# Nanobody mutations against a PadR family regulator

The target is a PadR family transcriptional regulator from Prauserella.

Target sequence: MEISQLLKGVLDLAVLAVLSEEDGYGYDVLRRLRQAGLDEVGDASVYGTLRRLYKAGLLASYVVASEEGPHRKYYSVNEQGRARLAESAKTWQTFATTMNSLLGDAR

Starting nanobody, numbered sequentially along the chain: DVQLQESGGGLVQAGGSLRLSCAASGSSLSTLQVGWWRQAPGKEREFVARIYDDGRIRLADSVKGRFTISIDSAENTLALQMNRLKPEDTAVYYCFAIKNEGYWGQGTQVTVSS

Predicted structure:
């Protein structure tokens, strides 16, 4: 089973976690996910997740102008998004503990 | 729509202080995420300071200990107190607010002479 398949159920959580540390634009979020060890996450999945979270009211967005480079669309986690992250992190913790117990010492 | 107007920019000697103000209309700043960005000539616009809608404050590393950000809810203004200014702080400073979308002021020039 590849890590990208494990991520299908939790990519929203991963993106919220990254943005809760600092705002970012799409490529920046993708880069930070990969730096955290999620190398197989695709850019289409990240951009789709950002759009979904924004439409769900969990993110706000803003454009930062640049004199010489492209304008960048940044995403920021709002209060609702932070509440969702806190709730989901608790759920993940319970799930991970259960799975670790079920898997035992699968070295 | 949120409308933002900066004031308080100017010329100041290195080591000096300056206080920027941003008047807002269209929404209460205390319910928004608000902050300051700056842009030096030939450089990309960069983050300076932010107040999140839960009251949490974030400052860029380059200004920690020198800059303070605050909201006056009664006047609906955002302030940036800048102390111990350095020539590298020279930039146009933009007031910024997020209400599902981002809103920017027109900017105020800060020039720090050596």
């Amino acid at each position: 089973m590849e890590i990208s398949q494990l991520l299908k159920g939790v990519l929203d959580l991963a993106v919220l976690a990254v943005l809760s540390e600092e705002d970012g634009y799409g490529y920046d979020v993708l880069r930070r996910l990969r730096q955290a060890g999620l190398d197989e996450v695709g850019d289409a999945s990240v951009y789709g997740t950002l759009r979904r979270l924004y439409k769900a009211g969990l993110l706000a967005s803003y454009v930062v102008a640049s004199e010489e480079g492209p304008h960048r669309k940044y995403y920021s986690v709002n209060e609702q998004g932070r509440a969702r992250l806190a709730e989901s992190a608790k759920t993940w913790q319970t799930f991970a503990t259960t799975m670790n117990s079920l898997l035992g010492d699968a070295r | 729509d949120v409308q933002l107007q900066e004031s308080g920019g100017g010329l100041v000697q290195a080591g000096g202080s300056l206080r920027l103000s941003c008047a807002a209309s269209g929404s209460s700043l205390s319910t928004l995420q608000v902050g300051w960005w700056r842009q030096a000539p030939g450089k990309e616009r960069e983050f300076v300071a932010r107040i999140y809608d839960d009251g949490r404050i974030r400052l860029a590393d380059s200004v920690k200990g020198r800059f303070t950000i605050s909201i006056d809810s009664a006047e609906n203004t955002l302030a940036l107190q800048m102390n111990r200014l350095k020539p590298e702080d020279t930039a146009v400073y933009y007031c910024f607010a997020i209400k599902n979308e981002g809103y920017w002021g027109q900017g105020t020039q800060v020039t720090v002479s050596s």

Every structure and binding outcome here is predicted by computation, not measured.

## CDR2 and CDR3

Problem 1. Binder R56 lies near target R82, another positive charge. Say we introduce R56S. Gain, loss, or no real change in predicted binding?

Solution. No real change, so the starting design remains the reference. S56 makes no lasting contact, and the repulsion it removes seems to matter little.

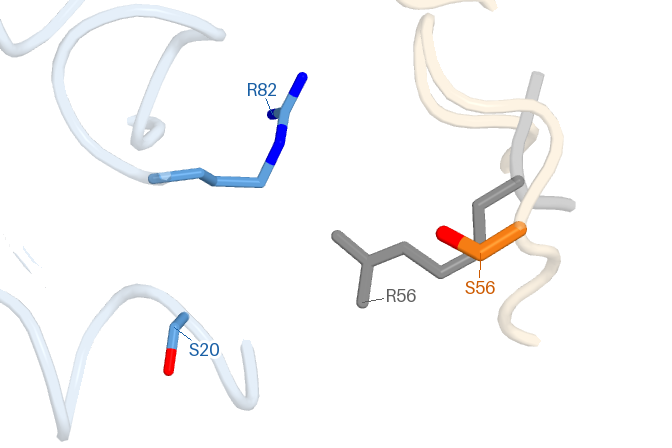
R56S near target S20 and R82, with the old side chain gray, the new one orange and target residues blue. Each close-up shows one of several predicted models, with close polar atoms joined by dashes; the description keeps to bonds found in a majority of the models.

Problem 2. Binder R56 neighbours target R82, and binder F96 rests against target Y62. Does R56Q+F96Y enhance predicted binding?

Solution. No, it is essentially unaltered, and neither mutation is kept. Q56 finds no steady partner, while Y96 only grazes target D23 and Y62.

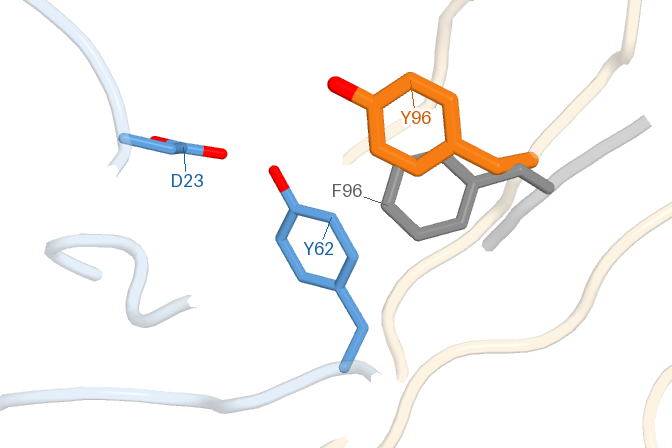
F96Y with target D23 and Y62.

Problem 3. Binder G102 shares a backbone hydrogen bond with target S61. Would G102R be expected to raise or lower binding?

Solution. Lower it sharply, most likely. No reliable complex emerges. A backbone lying so close to the target strand may leave no room for a long side chain.

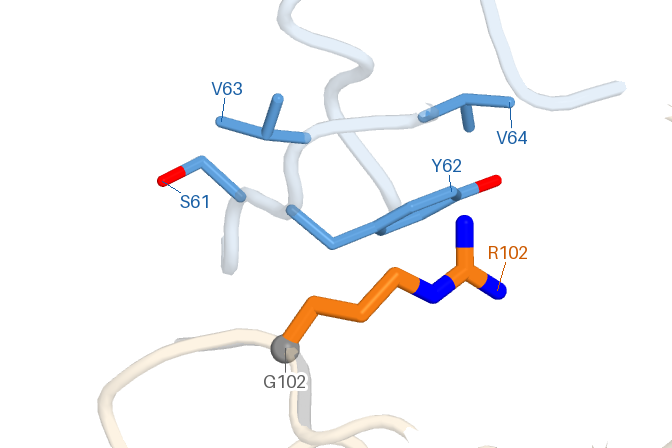
G102R overlaid on the reference pose, beside target S61 to V64.

Problem 4. Binder F96 and I98 both contact target Y62, and binder E101 brushes target S61. What verdict would you give F96Y+I98L+E101D?

Solution. Favourable; predicted binding rises, and this mutant becomes the reference. L98 covers target A60 and Y62, D101 hydrogen-bonds to target Y54, and Y96 has no stable contact. Binder D53 also picks up target E79. Leucine's shape and the shorter acid may fit better, but no single mutation can be credited.

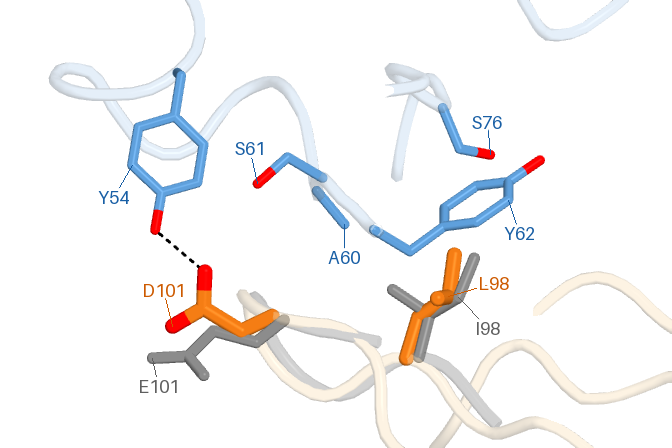
I98L+E101D with target Y54, A60, S61 and Y62.

Problem 5. Binder R56 sits near target R82, R58 forms a salt bridge with target E22, and L98 covers target A60 and Y62. With R56D+R58G+L98F, is the prediction a gain, a loss, or no real change?

Solution. A large loss. The mutant cannot be placed with confidence. Phenylalanine might crowd the strand, though the two CDR2 mutations could also be responsible.

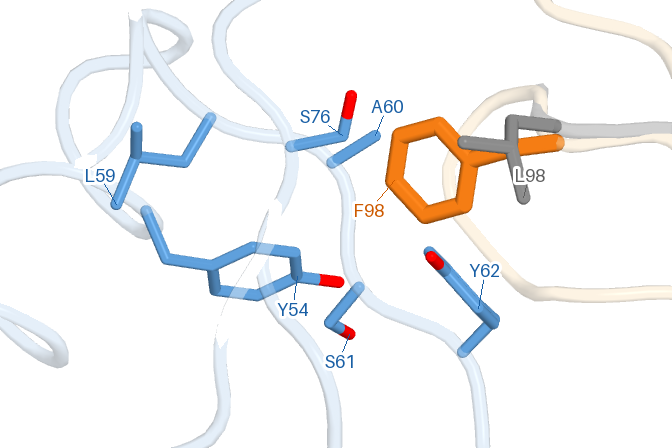
L98F overlaid on the reference pose, near target A60, S61 and Y62.

Problem 6. Binder R50 and R58 form salt bridges with target D23 and E22, respectively. Does R50P+R58H enhance predicted binding?

Solution. No, it greatly reduces it. No convincing pose remains. Both arginines facing this acidic loop are gone, and proline may also distort the binder's backbone.

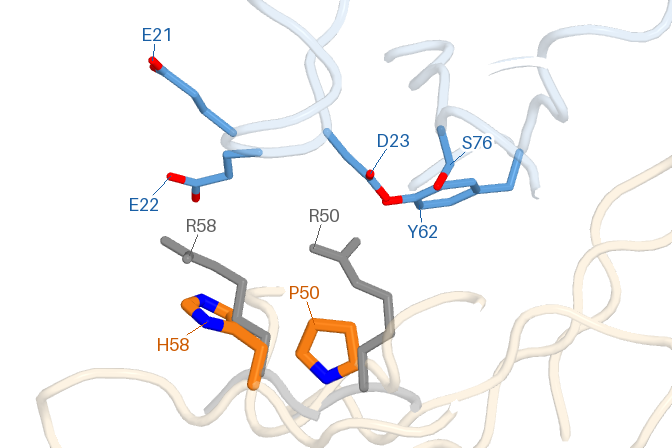
R50P+R58H overlaid on the reference pose, near target E21, E22 and D23.

Problem 7. Binder G55 has no lasting contact with the target. Relative to the reference, would G55D be expected to raise or lower binding?

Solution. Neither; binding likely stays about the same, and G55 is retained. D55 also lacks a partner, presumably because it lies too far from the target.

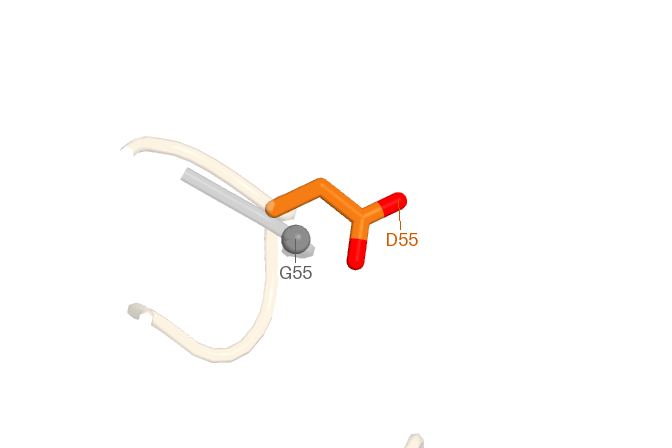
G55D, with no target residue close enough to draw.

## CDR1 and the CDR3 strand pairing

Problem 8. Binder T31 makes no steady contact, while N100 pairs its backbone with that of target S61. What is your verdict on T31S+N100H?

Solution. Favourable; predicted binding goes up, and both mutations enter the reference. H100 keeps the backbone bond and adds packing and a hydrogen bond with target Y54. S31 stays unengaged. The ring may help in this setting, but this mutant does not separate the two mutations.

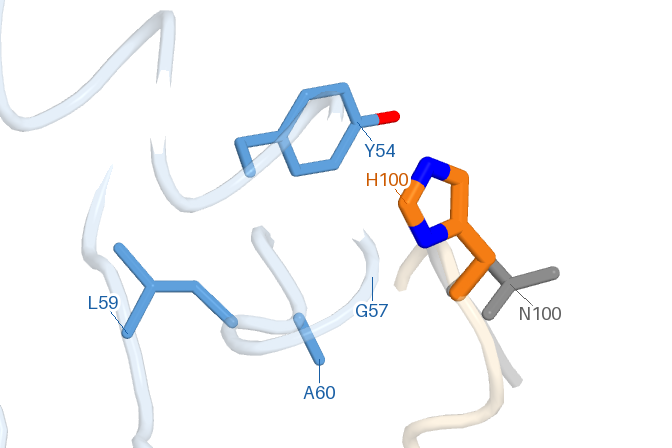
N100H with target Y54, G57, L59 and A60.

Problem 9. Binder H100 engages target Y54, and both it and G102 bond to the backbone of target S61. Say we build H100N+G102A. Predicted gain, loss, or no real change?

Solution. Loss, so the reference stands. N100 only skims target A60 and S61, and A102 leans on target Y62 in place of its backbone bond. Hydrogen bonds to target Y54, V63 and E79 disappear elsewhere, though one to target S66 appears. The added methyl group may push CDR3 away from the strand.

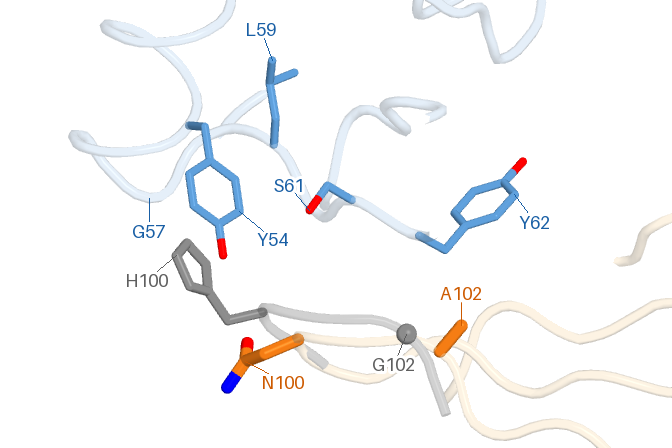
H100N+G102A with target Y54, S61 and Y62.

## The acidic loop and the neighbouring strands

Problem 10. Binder R50 makes a salt bridge with target D23 and a hydrogen bond with target S76. Does R50M enhance predicted binding?

Solution. No, it reduces it severely. This one mutation leaves no trustworthy pose. Methionine is long and flexible but uncharged, which suggests that arginine's charged, hydrogen-bonding tip is what counts.

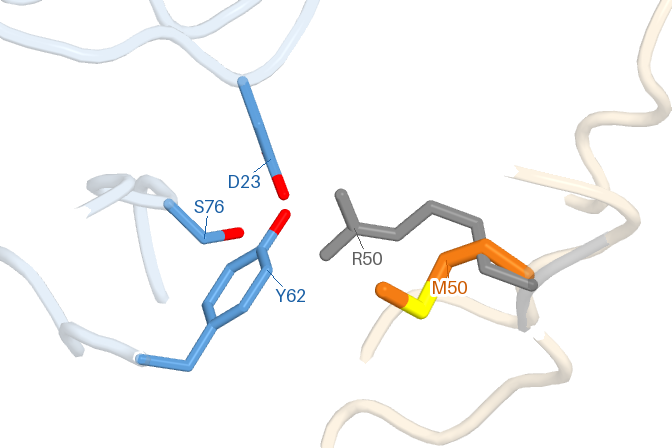
R50M overlaid on the reference pose, near target D23, Y62 and S76.

Problem 11. Binder R50 holds target D23 and S76, while R56 just reaches target S20. Would R50F+R56M be expected to raise or lower binding?

Solution. Lower it, most likely by a lot. The complex is no longer confidently modelled. Since position 56 tolerates other substitutions, the likelier cause is that phenylalanine cannot pair with target D23.

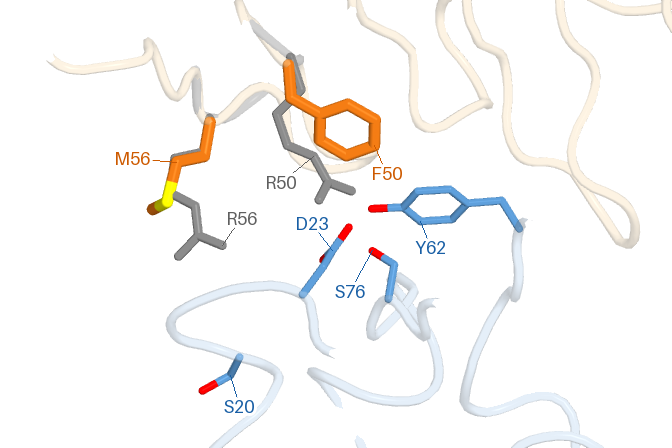
R50F+R56M overlaid on the reference pose, near target S20, D23, Y62 and S76.

Problem 12. Binder L98 sits against target A60 and Y62, and G102 bonds to the backbone of target S61. How would you judge L98F+G102N?

Solution. Unfavourable; predicted binding falls steeply. There is no dependable pose to inspect. Both mutations add bulk beside the target strand, so either could spoil the fit.

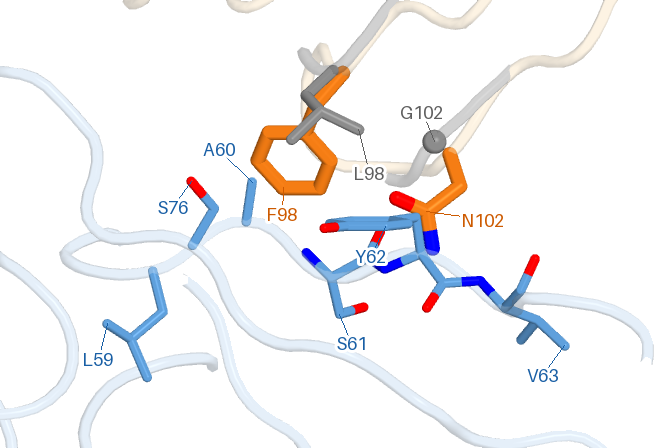
L98F+G102N overlaid on the reference pose, beside target L59 to V63.

Problem 13. Binder R58 lies against target E22 and forms a salt bridge with it. Say we introduce R58N. Gain, loss, or no real change in predicted binding?

Solution. Gain, and this mutant is the new reference. N58 hardly meets target E22, but binder Y52 now hydrogen-bonds to target D23, R50 packs against that same aspartate, and Q39 reaches target E67. Hydrogen bonds to target V77 and E79 are lost, as is the one from binder R50 to target S76. A shorter side chain may let CDR2 settle around target D23, though this mixed exchange does not fully explain the gain.

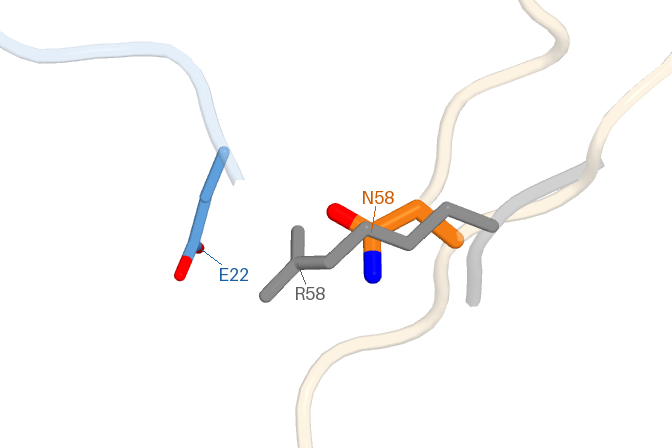
R58N with target E22.

## Around target D23, Y54, S61 and R82

Problem 14. Binder R50 pairs with target D23, R56 bonds to the backbone of target S20 near R82, and H100 engages target Y54 and S61. Does R50L+R56L+H100Q enhance predicted binding?

Solution. No, it reduces it drastically. No credible pose is found. Judging by R50M, losing the salt bridge could suffice, which leaves the effects of the other mutations unknown.

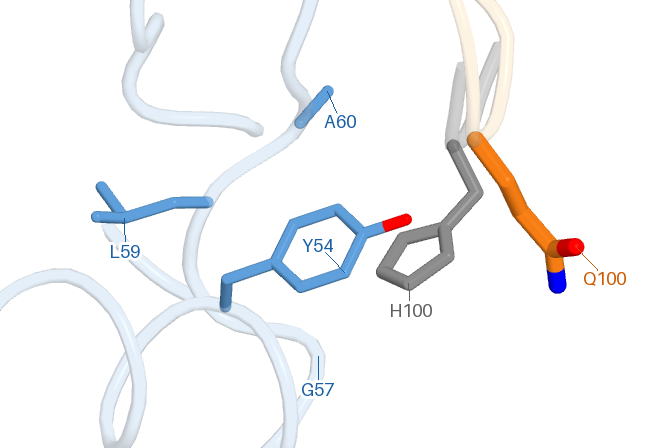
H100Q overlaid on the reference pose, near target Y54, G57, L59 and A60.

Problem 15. Binder D54 forms a salt bridge with target R82, and binder H100 contacts target Y54 and S61. Would D54R+H100N be expected to raise or lower binding?

Solution. Lower it, most likely. Binder R54 still touches target R82, but now sets positive against positive. N100 keeps only the backbone bond. The charge reversal is a plausible cause, though it is not tested alone.

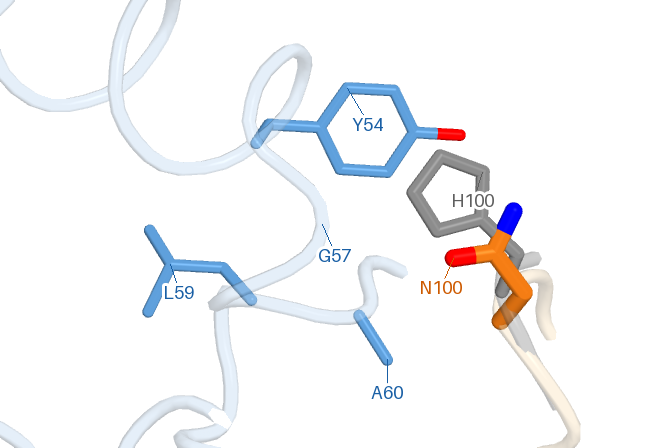
H100N with target Y54, G57, L59 and A60.

Problem 16. Binder R50 pairs with target D23, and G102 with the backbone of target S61. What verdict would you give R50L+G102V?

Solution. Unfavourable; predicted binding drops far below the reference. The binder's placement becomes uncertain. Leucine cannot form the salt bridge, and branched valine probably obstructs the backbone pairing.

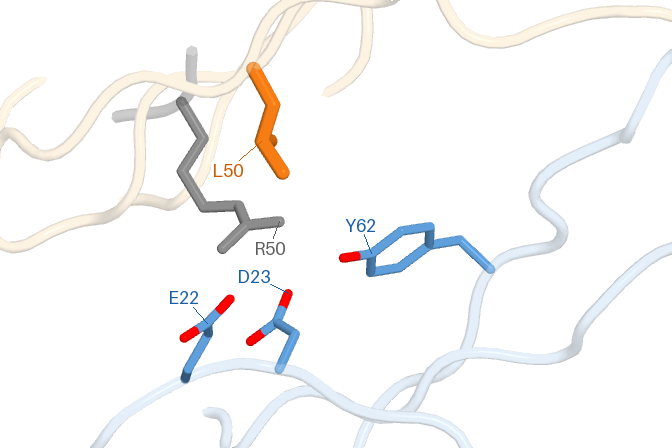
R50L with target E22, D23 and Y62.

Problem 17. Binder H100 meets target Y54 with its ring and target S61 with its backbone. Say we make H100N alone. Predicted gain, loss, or no real change?

Solution. No real change, and the reference keeps H100. N100 retains the backbone bond but gives up target Y54. Elsewhere, contacts form with target S66 and G69, while some packing against target S61 and Y62 is lost. Histidine thus seems dispensable here. That points to G102A and D54R in mutants 9 and 15, although mutant 9 comes from an earlier reference.

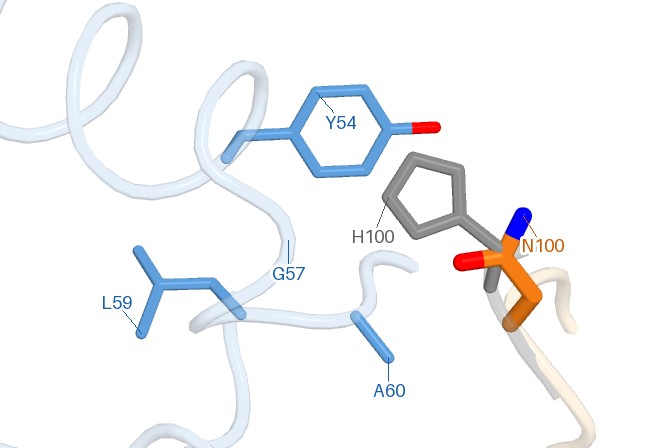
H100N beside target Y54, G57, L59 and A60.

Problem 18. Binder D53 forms a salt bridge with target R82, L98 spans target A60 to Y62, and G102 bonds to target S61. Does D53R+L98I+G102R enhance predicted binding?

Solution. No, it reduces it heavily. No reliable complex results. G102R is already damaging alone in the starting design, and reversing the charge opposite target R82 may add to the harm.

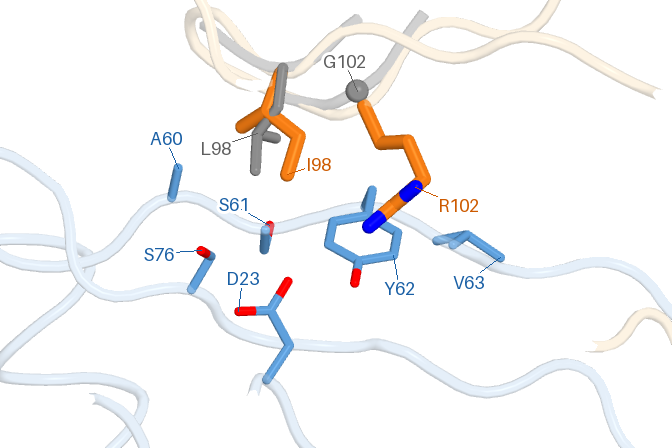
L98I+G102R overlaid on the reference pose, beside target A60 to V63.

## The whole interface

The best design is mutant 13, which carries T31S+R58N+F96Y+I98L+N100H+E101D. Its interface is modelled with confidence, and it is predicted to bind far better than the starting nanobody.

Final sequence: DVQLQESGGGLVQAGGSLRLSCAASGSSLSSLQVGWWRQAPGKEREFVARIYDDGRINLADSVKGRFTISIDSAENTLALQMNRLKPEDTAVYYCYALKHDGYWGQGTQVTVSS

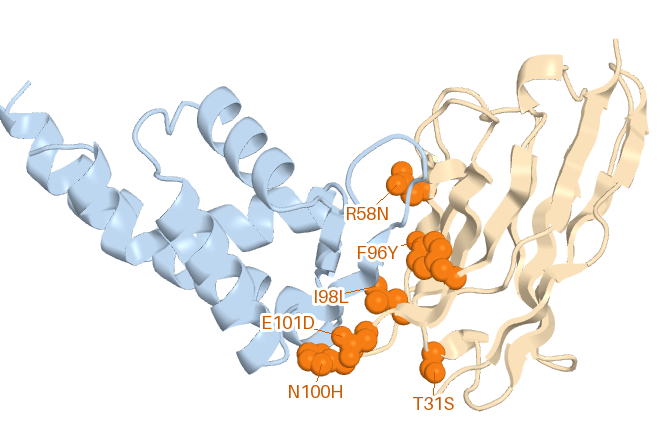
The final complex, with the target pale blue, the binder pale orange and side chains that differ from the start as orange spheres.

The predictions most clearly favour keeping two binder residues: arginine at 50, opposite target D23, and glycine at 102, against the backbone of target S61. Every mutant that replaces either fares worse, and each has a single mutation to support the conclusion.

In CDR2, they favour acidic residues at binder 53 and 54 facing target R82, tyrosine at 52 beside target D23, and asparagine over arginine at 58, even at the cost of a salt bridge. Binder positions 55 and 56 accept the polar substitutions G55D, R56S and R56Q.

In CDR3, the favoured combination has leucine at 98 against target A60 to Y62 and aspartate at 101 bonding to target Y54, though neither is tested alone. Either histidine or asparagine serves at binder 100. Binder Q33, W37, Q39, E44, R45 and W104 also support the modelled interface, but are never varied.

The predictions argue against uncharged replacements at binder 50 and added bulk at 102. More tentatively, since the evidence comes from combined mutations, they disfavour arginine at 53 or 54 and phenylalanine at 98.